Side-chain variants of a nanobody against a thiol:disulfide interchange protein

A site built largely from loops presents a mixed chemical problem: exposed backbone, polar groups and nonpolar side chains lie close together, and a binder must compensate for the water it displaces. The target here, a thiol:disulfide interchange protein from Betaproteobacteria, offered such a surface to a nanobody. All structures and effects on binding came from computation, and none was measured.

Target sequence: MKRIWLTLMFAASLASAVHADDAAVRATLQKVFPGKPVQDIQKTPVSGVVEAAVAGQVFYVTEDGRFILGGPLFDVAADRNLTDARLDKLNAIPFDSLNLDWSITLVKGNGERRIAIFEDPDCPYCKALEETLRSVDNLTIHVFLYPIDQLHPQAAAKSRAVWCAPDRATAWEEIMHNGTVPAGPADCATPIADIAALAARHRINGTPTTILSDGSRLVGALPRAKLEQALQKAAARSPMNSQPKNKVGK

Starting nanobody: EVQLVESGGGVVQPGGSLRLSCAASGRGFDVPASYWYRQAAGIERELIASISSGGSTNYADSVKGRFTISRDNSENTMYLQMNSLRAEDTGLYYCVKFVNRKTPDNLGSAQVHWGQGTLVTVSS

This is the structural model for those sequences.
């Protein structure tokens, strides 16, 4: 037995000791989702059931790896959806990580509730969200132009025209509500490529996508009541402890 | 979410044929409009073929008559049959799907999904 092989035997024995529960769960999820990393395997309050993350989604698996449960997991005593809480954390985008210089800012009422929206000017669901937003007050909206040219061949050109307009907020409102494309030059420098790279990093692959002040995200155009509920929930979570340290650097 | 995996790329001589496959994985999908793009070195991605949700096809002039897009909905797989291959067909081939998503609590979103690509090399 050559001396070079002693280190390989030690590594093999350590690996077998670590895999008692995690190995079966990982193997099952790797079979179902080949090529995707299995992350965050952790216990749940349900004995014998663990949770894991794959590609931004949460799955529940029995410890022996035999069964996958579709979810969600609701804690009846606590009146809590544990799956939603995990998804919110798993897919959060820190609001302060967004470069607001890349956005078009619209302020409504006292502006105290902040959102960022990735939008395509030709997306009908973005237009539906913009119509809903007309009836929502006390909001600061940061629009990140995110044209999906493959679906909407004119969207990039329209996005450039809005960005290059003298009053971007007015140009954005006009194109979204009235279909009016700004006249004038559309050849200025824009952040549209930088926004697309940011969106790719965060797996923002659709419009509209809304980032709330607590970092949670909403995909699609929610009805007004659901949007207000989400804004209230985000406001309750964000302002108390996250502000003093981040404001010093301005 | 939706994952797209291309396969069937390889090295082929001019005049040869290849068949590319695009398998979609994930739950509960409608039959979306689907697309093949290619990217040659130093060139932007080019749309080369599409198939609508209703089955209508369209082709770029550079591939019309040589390439055929098709779909097997029972296997959730899209194909690109490439005949009479030329050196200029060399590149990375991507499948792309666009979906509209609605739920009872959501008026909708427009989403785009890209595969990772499969390489086609046409060399003499």
């Amino acid at each position: 037995m050559k001396r070079i092989w002693l280190t390989l035997m030690f590594a093999a024995s350590l690996a077998s000791a670590v895999h008692a529960d995690d190995a079966a769960v990982r193997a099952t999820l790797q079979k179902v989702f080949p090529g995707k990393p299995v992350q965050d395997i952790q216990k749940t309050p349900v004995s014998g059931v663990v949770e894991a993350a794959v590609a931004g989604q949460v799955f529940y698996v029995t410890e022996d790896g035999r069964f996958i449960l579709g979810g969600p997991l609701f804690d009846v005593a606590a009146d809590r959806n544990l799956t939603d809480a995990r998804l919110d954390k798993l897919n959060a985008i820190p609001f302060d990580s967004l470069n607001l210089d890349w956005s078009i800012t619209l302020v409504k009422g006292n502006g105290e509730r902040r959102i960022a929206i990735f939008e395509d000017p030709d997306c009908p669901y973005c237009k539906a969200l913009e119509e809903t937003l007309r009836s929502v007050d006390n909001l600061t909206i940061h629009v990140f132009l995110y044209p999906i040219d493959q679906l909407h061949p004119q969207a990039a050109a329209k996005s450039r025209a809005v960005w290059c307009a003298p009053d971007r907020a007015t140009a954005w409102e006009e194109i979204m509500h009235n279909g009016t494309v700004p006249a004038g030059p559309a050849d200025c420098a824009t952040p549209i490529a930088d926004i697309a790279a940011l969106a790719a990093r965060h797996r923002i692959n659709g419009t509209p996508t809304t980032i709330l002040s607590d970092g949670s995200r909403l995909v699609g155009a929610l009805p007004r009541a659901k949007l207000e509920q989400a804004l209230q929930k985000a406001a309750a979570r964000s302002p108390m402890n996250s502000q003093p340290k981040n404001k010093v650097g301005k | 979410e939706v994952q797209l995996v291309e396969s069937g790329g390889g090295v082929v001589q001019p005049g040869g044929s290849l068949r590319l496959s695009c398998a979609a994985s994930g739950r509960g999908f409608d039959v979306p409009a689907s697309y093949w793009y290619r990217q040659a070195a130093g060139i932007e991605r080019e749309l080369i073929a599409s198939i609508s949700s209703g089955g209508s096809t369209n082709y770029a002039d550079s591939v019309k008559g040589r390439f055929t897009i098709s779909r097997d909905n029972s296997e959730n797989t899209m194909y690109l049959q490439m005949n009479s291959l030329r050196a200029e067909d060399t590149g990375l081939y991507y499948c792309v799907k666009f979906v509209n998503r609605k739920t009872p609590d959501n008026l909708g979103s427009a989403q785009v999904h890209w595969g990772q690509g499969t390489l086609v090399t046409v060399s003499s």

Residues were numbered sequentially along each chain, without an antibody numbering scheme.

(1) The first swap changed binder alanine 110 to glutamate in CDR3, the third antigen-binding loop. The starting design could not be placed reliably on the target, so the alanine's contacts were unknown. The variant came out ahead in the prediction and became the current lead. Glu110 lay against target Cys123, Tyr125 and Leu151 and hydrogen-bonded to His152, while its backbone paired with that of Thr207. Its reach and polar tip together probably helped anchor the loop.

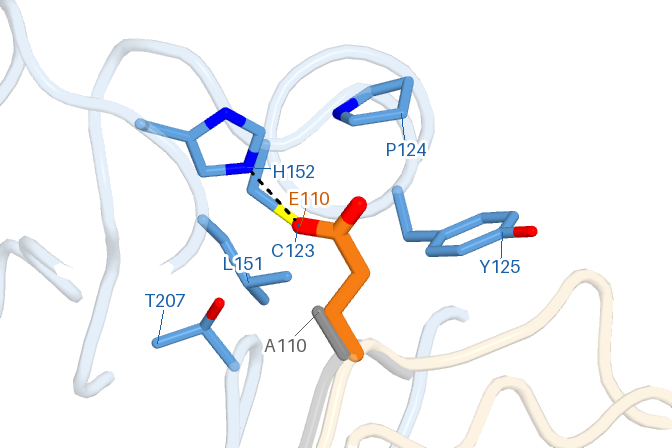
Binder alanine 110 (gray) to glutamate (orange), with target Cys123, Tyr125, Leu151, His152 and Thr207 in blue. In every panel, a dashed line is a polar contact in that particular model; the text goes by what most predictions agree on, which may be fewer bonds.

(2) In CDR1, a residue without persistent target contact was changed: tyrosine 35 to histidine. The prediction put this design ahead, and the swap was kept. His35 made no lasting contact either, although binder Trp114 now touched target Gln150. The benefit may have been indirect, but the contacts did not establish its cause.

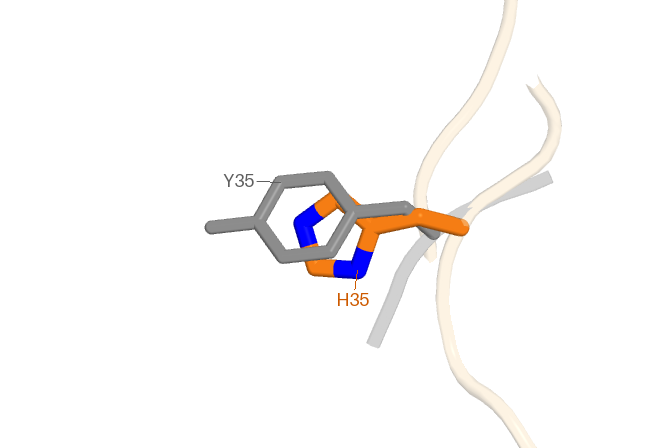
Binder tyrosine 35 to histidine, with no target residue near enough to be drawn.

(3) This round changed glycine 108 to aspartate in CDR3, where the glycine shared a backbone hydrogen bond with target Ala221. The variant came out far behind in the prediction and was dropped. Asp108 kept that bond and touched target Tyr125, but despite gains elsewhere, binder Asn106 lost its hold on target Val219, Gly220 and Ala221. Adding a charged side chain probably distorted this stretch of the loop.

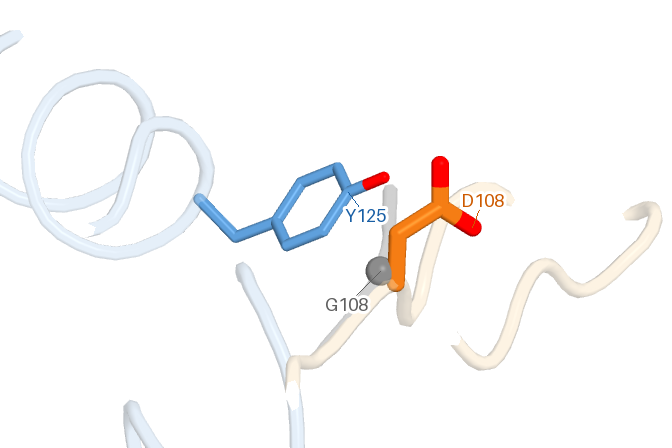
Binder glycine 108 to aspartate, beside target Tyr125.

(4) Swapping proline 32 to leucine altered a CDR1 position that had no consistent contact with the target. This design finished far ahead in the prediction and became the current lead. Leu32 met target Leu151, binder His35 reached target Gln150, and binder Phe98 reached target Ile148. Binder Val112 left Leu151 and gained a backbone hydrogen bond to target Asn205, while contacts from binder Glu1 and Trp114 disappeared. Leucine plausibly completed a nonpolar patch and helped its neighbors settle.

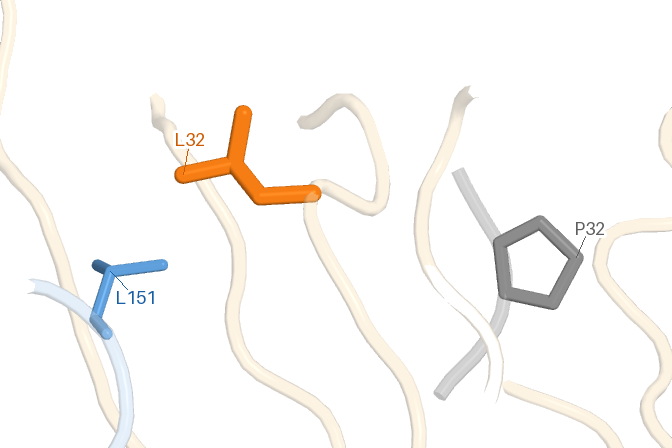
Binder proline 32 to leucine near target Leu151, with the old binder laid onto the new pose.

(5) Next came aspartate 105 to methionine, at a CDR3 position resting against target Lys226. In the prediction it fell far behind the current lead, so aspartate stayed. Methionine still touched the lysine, but binder Leu32, His35 and Phe98 lost their respective contacts with target Leu151, Gln150 and Ile148. Removing a negative charge near the lysine may have shifted the pose, although no salt bridge had been evident.

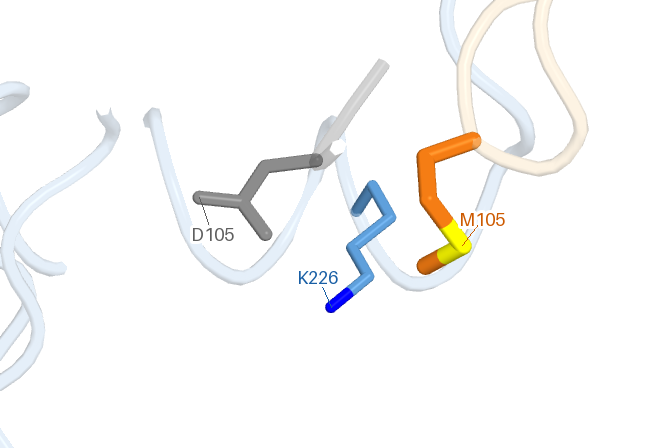
Binder aspartate 105 to methionine near target Lys226, with the old binder laid onto the new pose.

(6) The swap of leucine 107 to phenylalanine replaced a CDR3 residue that leaned on target Ala221 and paired with its backbone. The two designs were about level in the prediction, and leucine was retained. Phenylalanine preserved both interactions and also reached target Leu222 and Pro223, while binder Asn106 lost contact with Leu222. The backbone bond, available to either residue, may have mattered more than added surface.

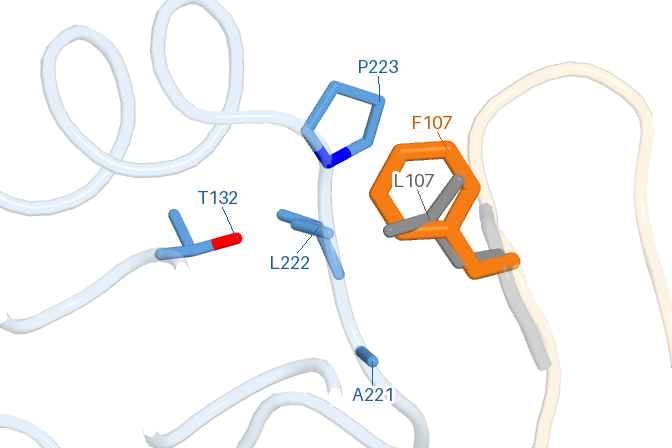
Binder leucine 107 to phenylalanine, with target Ala221, Leu222 and Pro223.

(7) Changing serine 109 to leucine enlarged a CDR3 residue that only grazed target Tyr125, Thr207, Pro208, Val219 and Gly220. The result came out behind in the prediction and was set aside. Leucine pressed against Val219 and Gly220, and binder Gln111 gained a hydrogen bond to target Asn205, but binder His35 and Val112 parted from target Gln150 and Ile148, respectively. The extra bulk seemed to be accommodated at the expense of packing elsewhere.

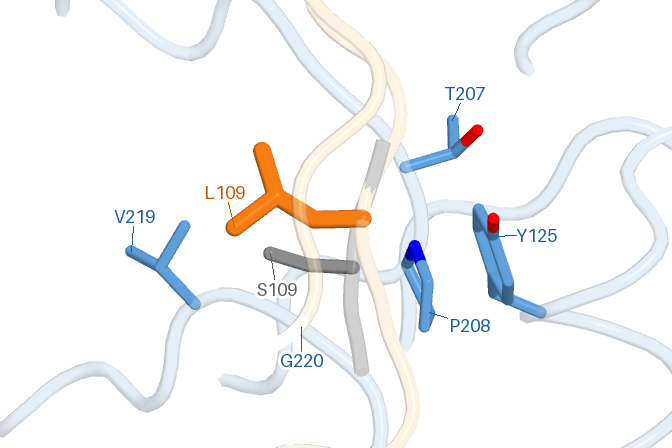
Binder serine 109 to leucine, among target Tyr125, Thr207, Pro208, Val219 and Gly220.

(8) This round changed asparagine 106 to histidine in CDR3. The asparagine hydrogen-bonded to the backbone of target Val219 and Ala221 and touched Gly220 and Leu222. Predicted binding was essentially unchanged, and the current lead stood. Histidine merely brushed target Ala221 and Pro223, and the contacts did not explain why the lost bonds cost so little.

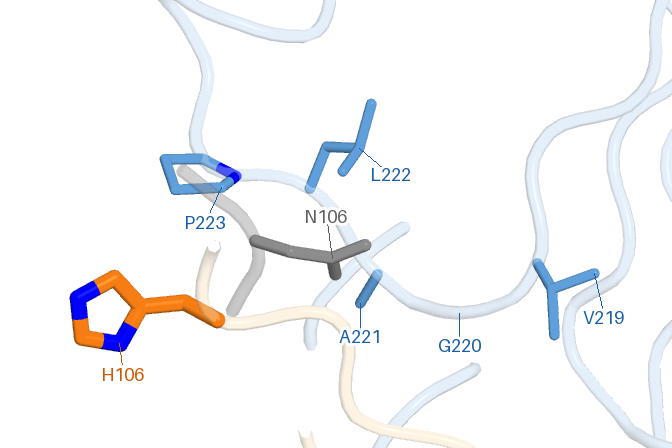
Binder asparagine 106 to histidine, alongside target Val219 through Pro223.

(9) A conservative CDR3 swap, lysine 102 to arginine, affected a side chain lying against target Tyr125. The variant came out roughly even in the prediction and was not adopted. Arginine hydrogen-bonded to the tyrosine, while binder Asn106 lost its contact with target Leu222. Either long, basic residue apparently suited this position.

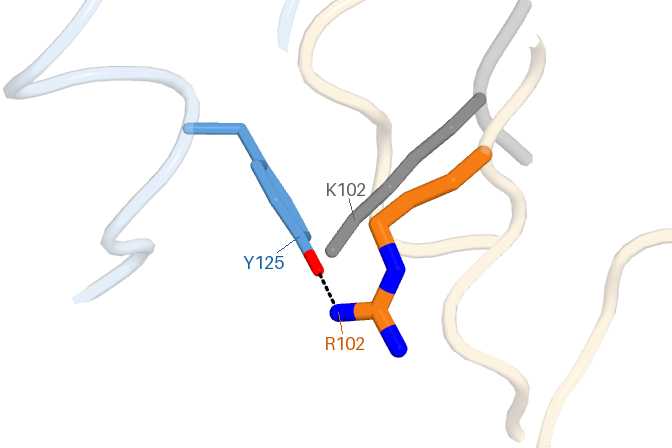
Binder lysine 102 to arginine, next to target Tyr125.

(10) In CDR1, arginine 27 to glycine removed a side chain with no stable partner on the target. The prediction placed it neither ahead nor behind, and arginine remained. Glycine also made no lasting contact, and binder Asn106 again left target Leu222. Position 27 probably contributed little to the interface.

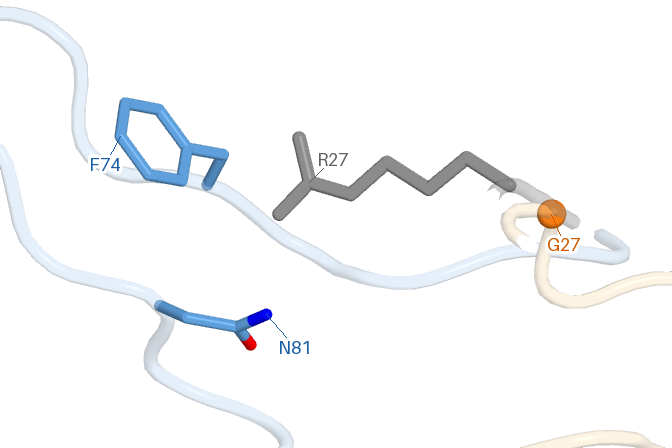
Binder arginine 27 to glycine, with target Phe74 and Asn81.

(11) The swap of asparagine 106 to arginine returned to the residue lying along target Val219 through Leu222. It ended about level with the current lead in the prediction and was not carried forward. Arginine kept the Val219 backbone bond and the Leu222 contact and formed a salt bridge with target Asp88, while binder Arg101 formed another with target Asp84. Losing the Ala221 bond and the contact between binder Asp105 and target Lys226 may have offset these gains, as may the cost of stripping water from charged groups.

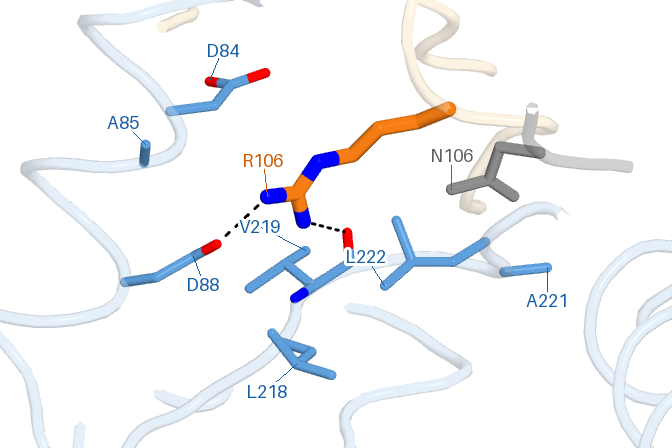
Binder asparagine 106 to arginine, with target Asp84, Asp88, Val219, Ala221 and Leu222.

(12) This round changed glutamate 110 to leucine. The glutamate contacted target Cys123, Tyr125 and Leu151 and hydrogen-bonded to His152 and, through its backbone, Thr207. Leucine came out behind in the prediction, so glutamate stayed. The new residue kept Cys123, Leu151 and the backbone bond and added target Ile148, but lost Tyr125 and His152. Nonpolar packing seemingly replaced only part of what glutamate supplied.

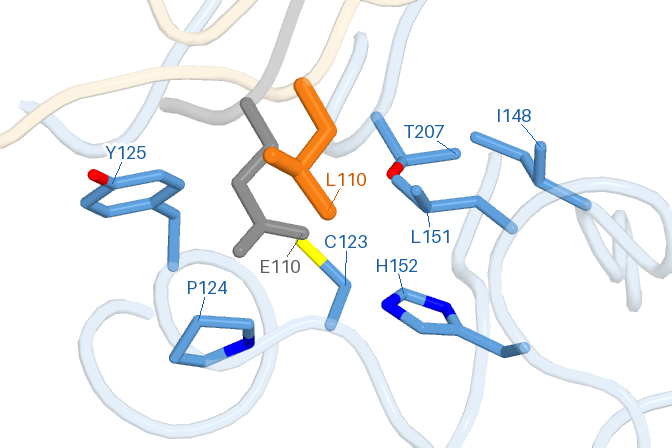
Binder glutamate 110 to leucine, with target Cys123, Tyr125, Ile148, Leu151 and His152.

(13) Swapping glutamate 110 to tryptophan put a large ring in place of the partner of target His152. The prediction left this variant far behind, and it was discarded. Tryptophan retained the Thr207 backbone bond and spread onto target Asp120, Asp122, Pro124 and Ile148, but touched His152 without a hydrogen bond. Crowding and burial of unpaired polar groups probably outweighed the broader contact.

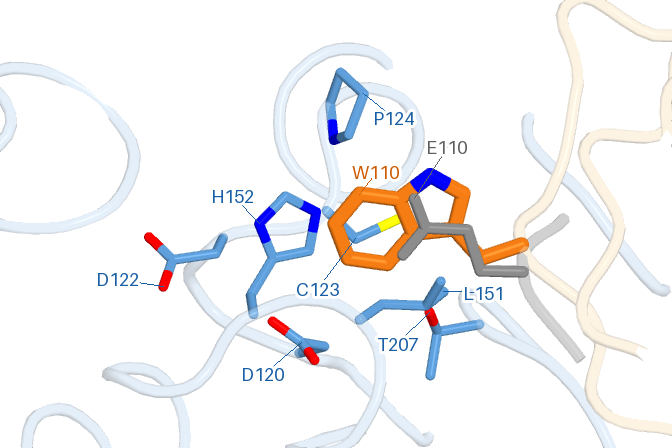
Binder glutamate 110 to tryptophan, with target Asp120, Asp122, Cys123, Pro124 and His152.

(14) With glutamate 110 to serine, a short polar residue replaced the side chain spanning target Cys123, Tyr125, Leu151 and His152. This design trailed far behind in the prediction, and the current lead was kept. Only the backbone bond to target Thr207 survived, suggesting that serine was too short to engage the surrounding side chains.

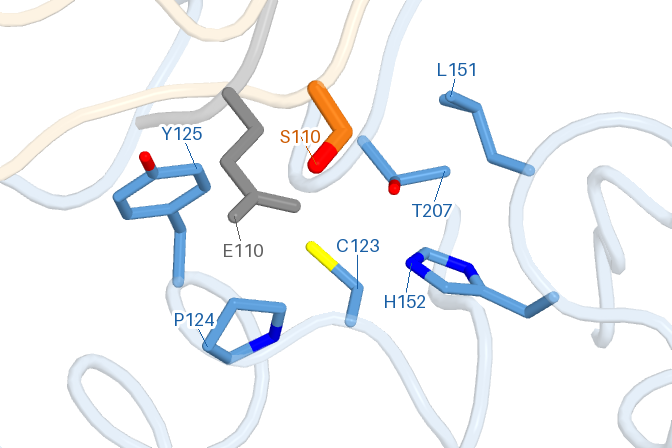
Binder glutamate 110 to serine, with target Cys123, Tyr125, Leu151, His152 and Thr207.

(15) Changing glutamate 110 to aspartate preserved the charge facing target His152 while shortening the side chain by one methylene group. It came out far behind in the prediction and was not kept. Aspartate had the same target partners as glutamate, yet binder Leu32, His35 and Phe98 lost their respective contacts with target Leu151, Gln150 and Ile148. Reaching His152 with a shorter side chain may have pulled the binder out of position.

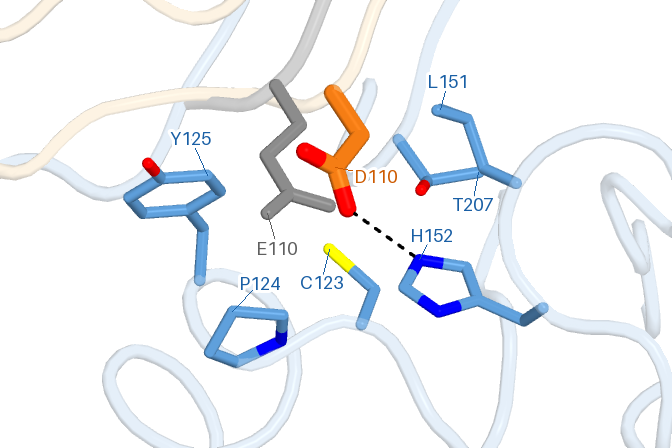
Binder glutamate 110 to aspartate, with target Cys123, Tyr125, Leu151, His152 and Thr207.

The best design overall was that of round 4, combining alanine 110 to glutamate, tyrosine 35 to histidine and proline 32 to leucine. It came out far ahead of the start in the prediction, with a confidently modelled interface.

Final nanobody: EVQLVESGGGVVQPGGSLRLSCAASGRGFDVLASHWYRQAAGIERELIASISSGGSTNYADSVKGRFTISRDNSENTMYLQMNSLRAEDTGLYYCVKFVNRKTPDNLGSEQVHWGQGTLVTVSS

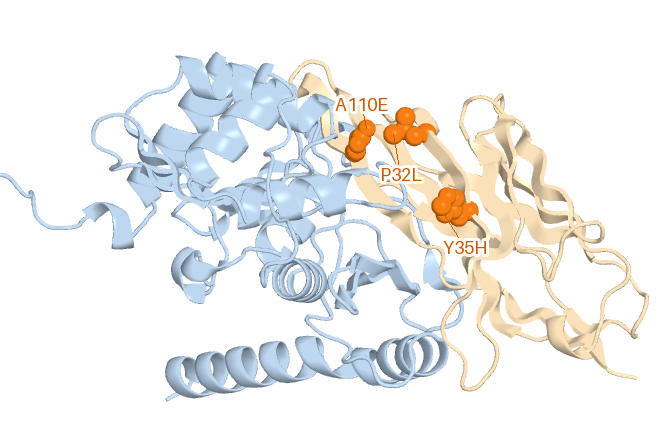
The final complex, with the target pale blue, the binder pale orange and side chains differing from the start as orange spheres.

The predictions favored a CDR3 that paired backbone to backbone with the target, through binder Leu107 and Gly108 to Ala221, Glu110 to Thr207, and Val112 to Asn205. At binder position 110 they preferred glutamate, apparently for both its length and its bond to target His152, over every shorter, nonpolar or bulkier residue tried. They also favored nonpolar leucine at 32 and histidine at 35, which joined binder Phe98 in covering target Ile148, Gln150 and Leu151. Binder positions 27, 102, 106 and 107 tolerated the swaps tried without benefit. The modelled preference was to keep an acidic residue at 105, glycine at 108 and a small side chain at 109, and to avoid gaining local contact at the cost of the fit elsewhere.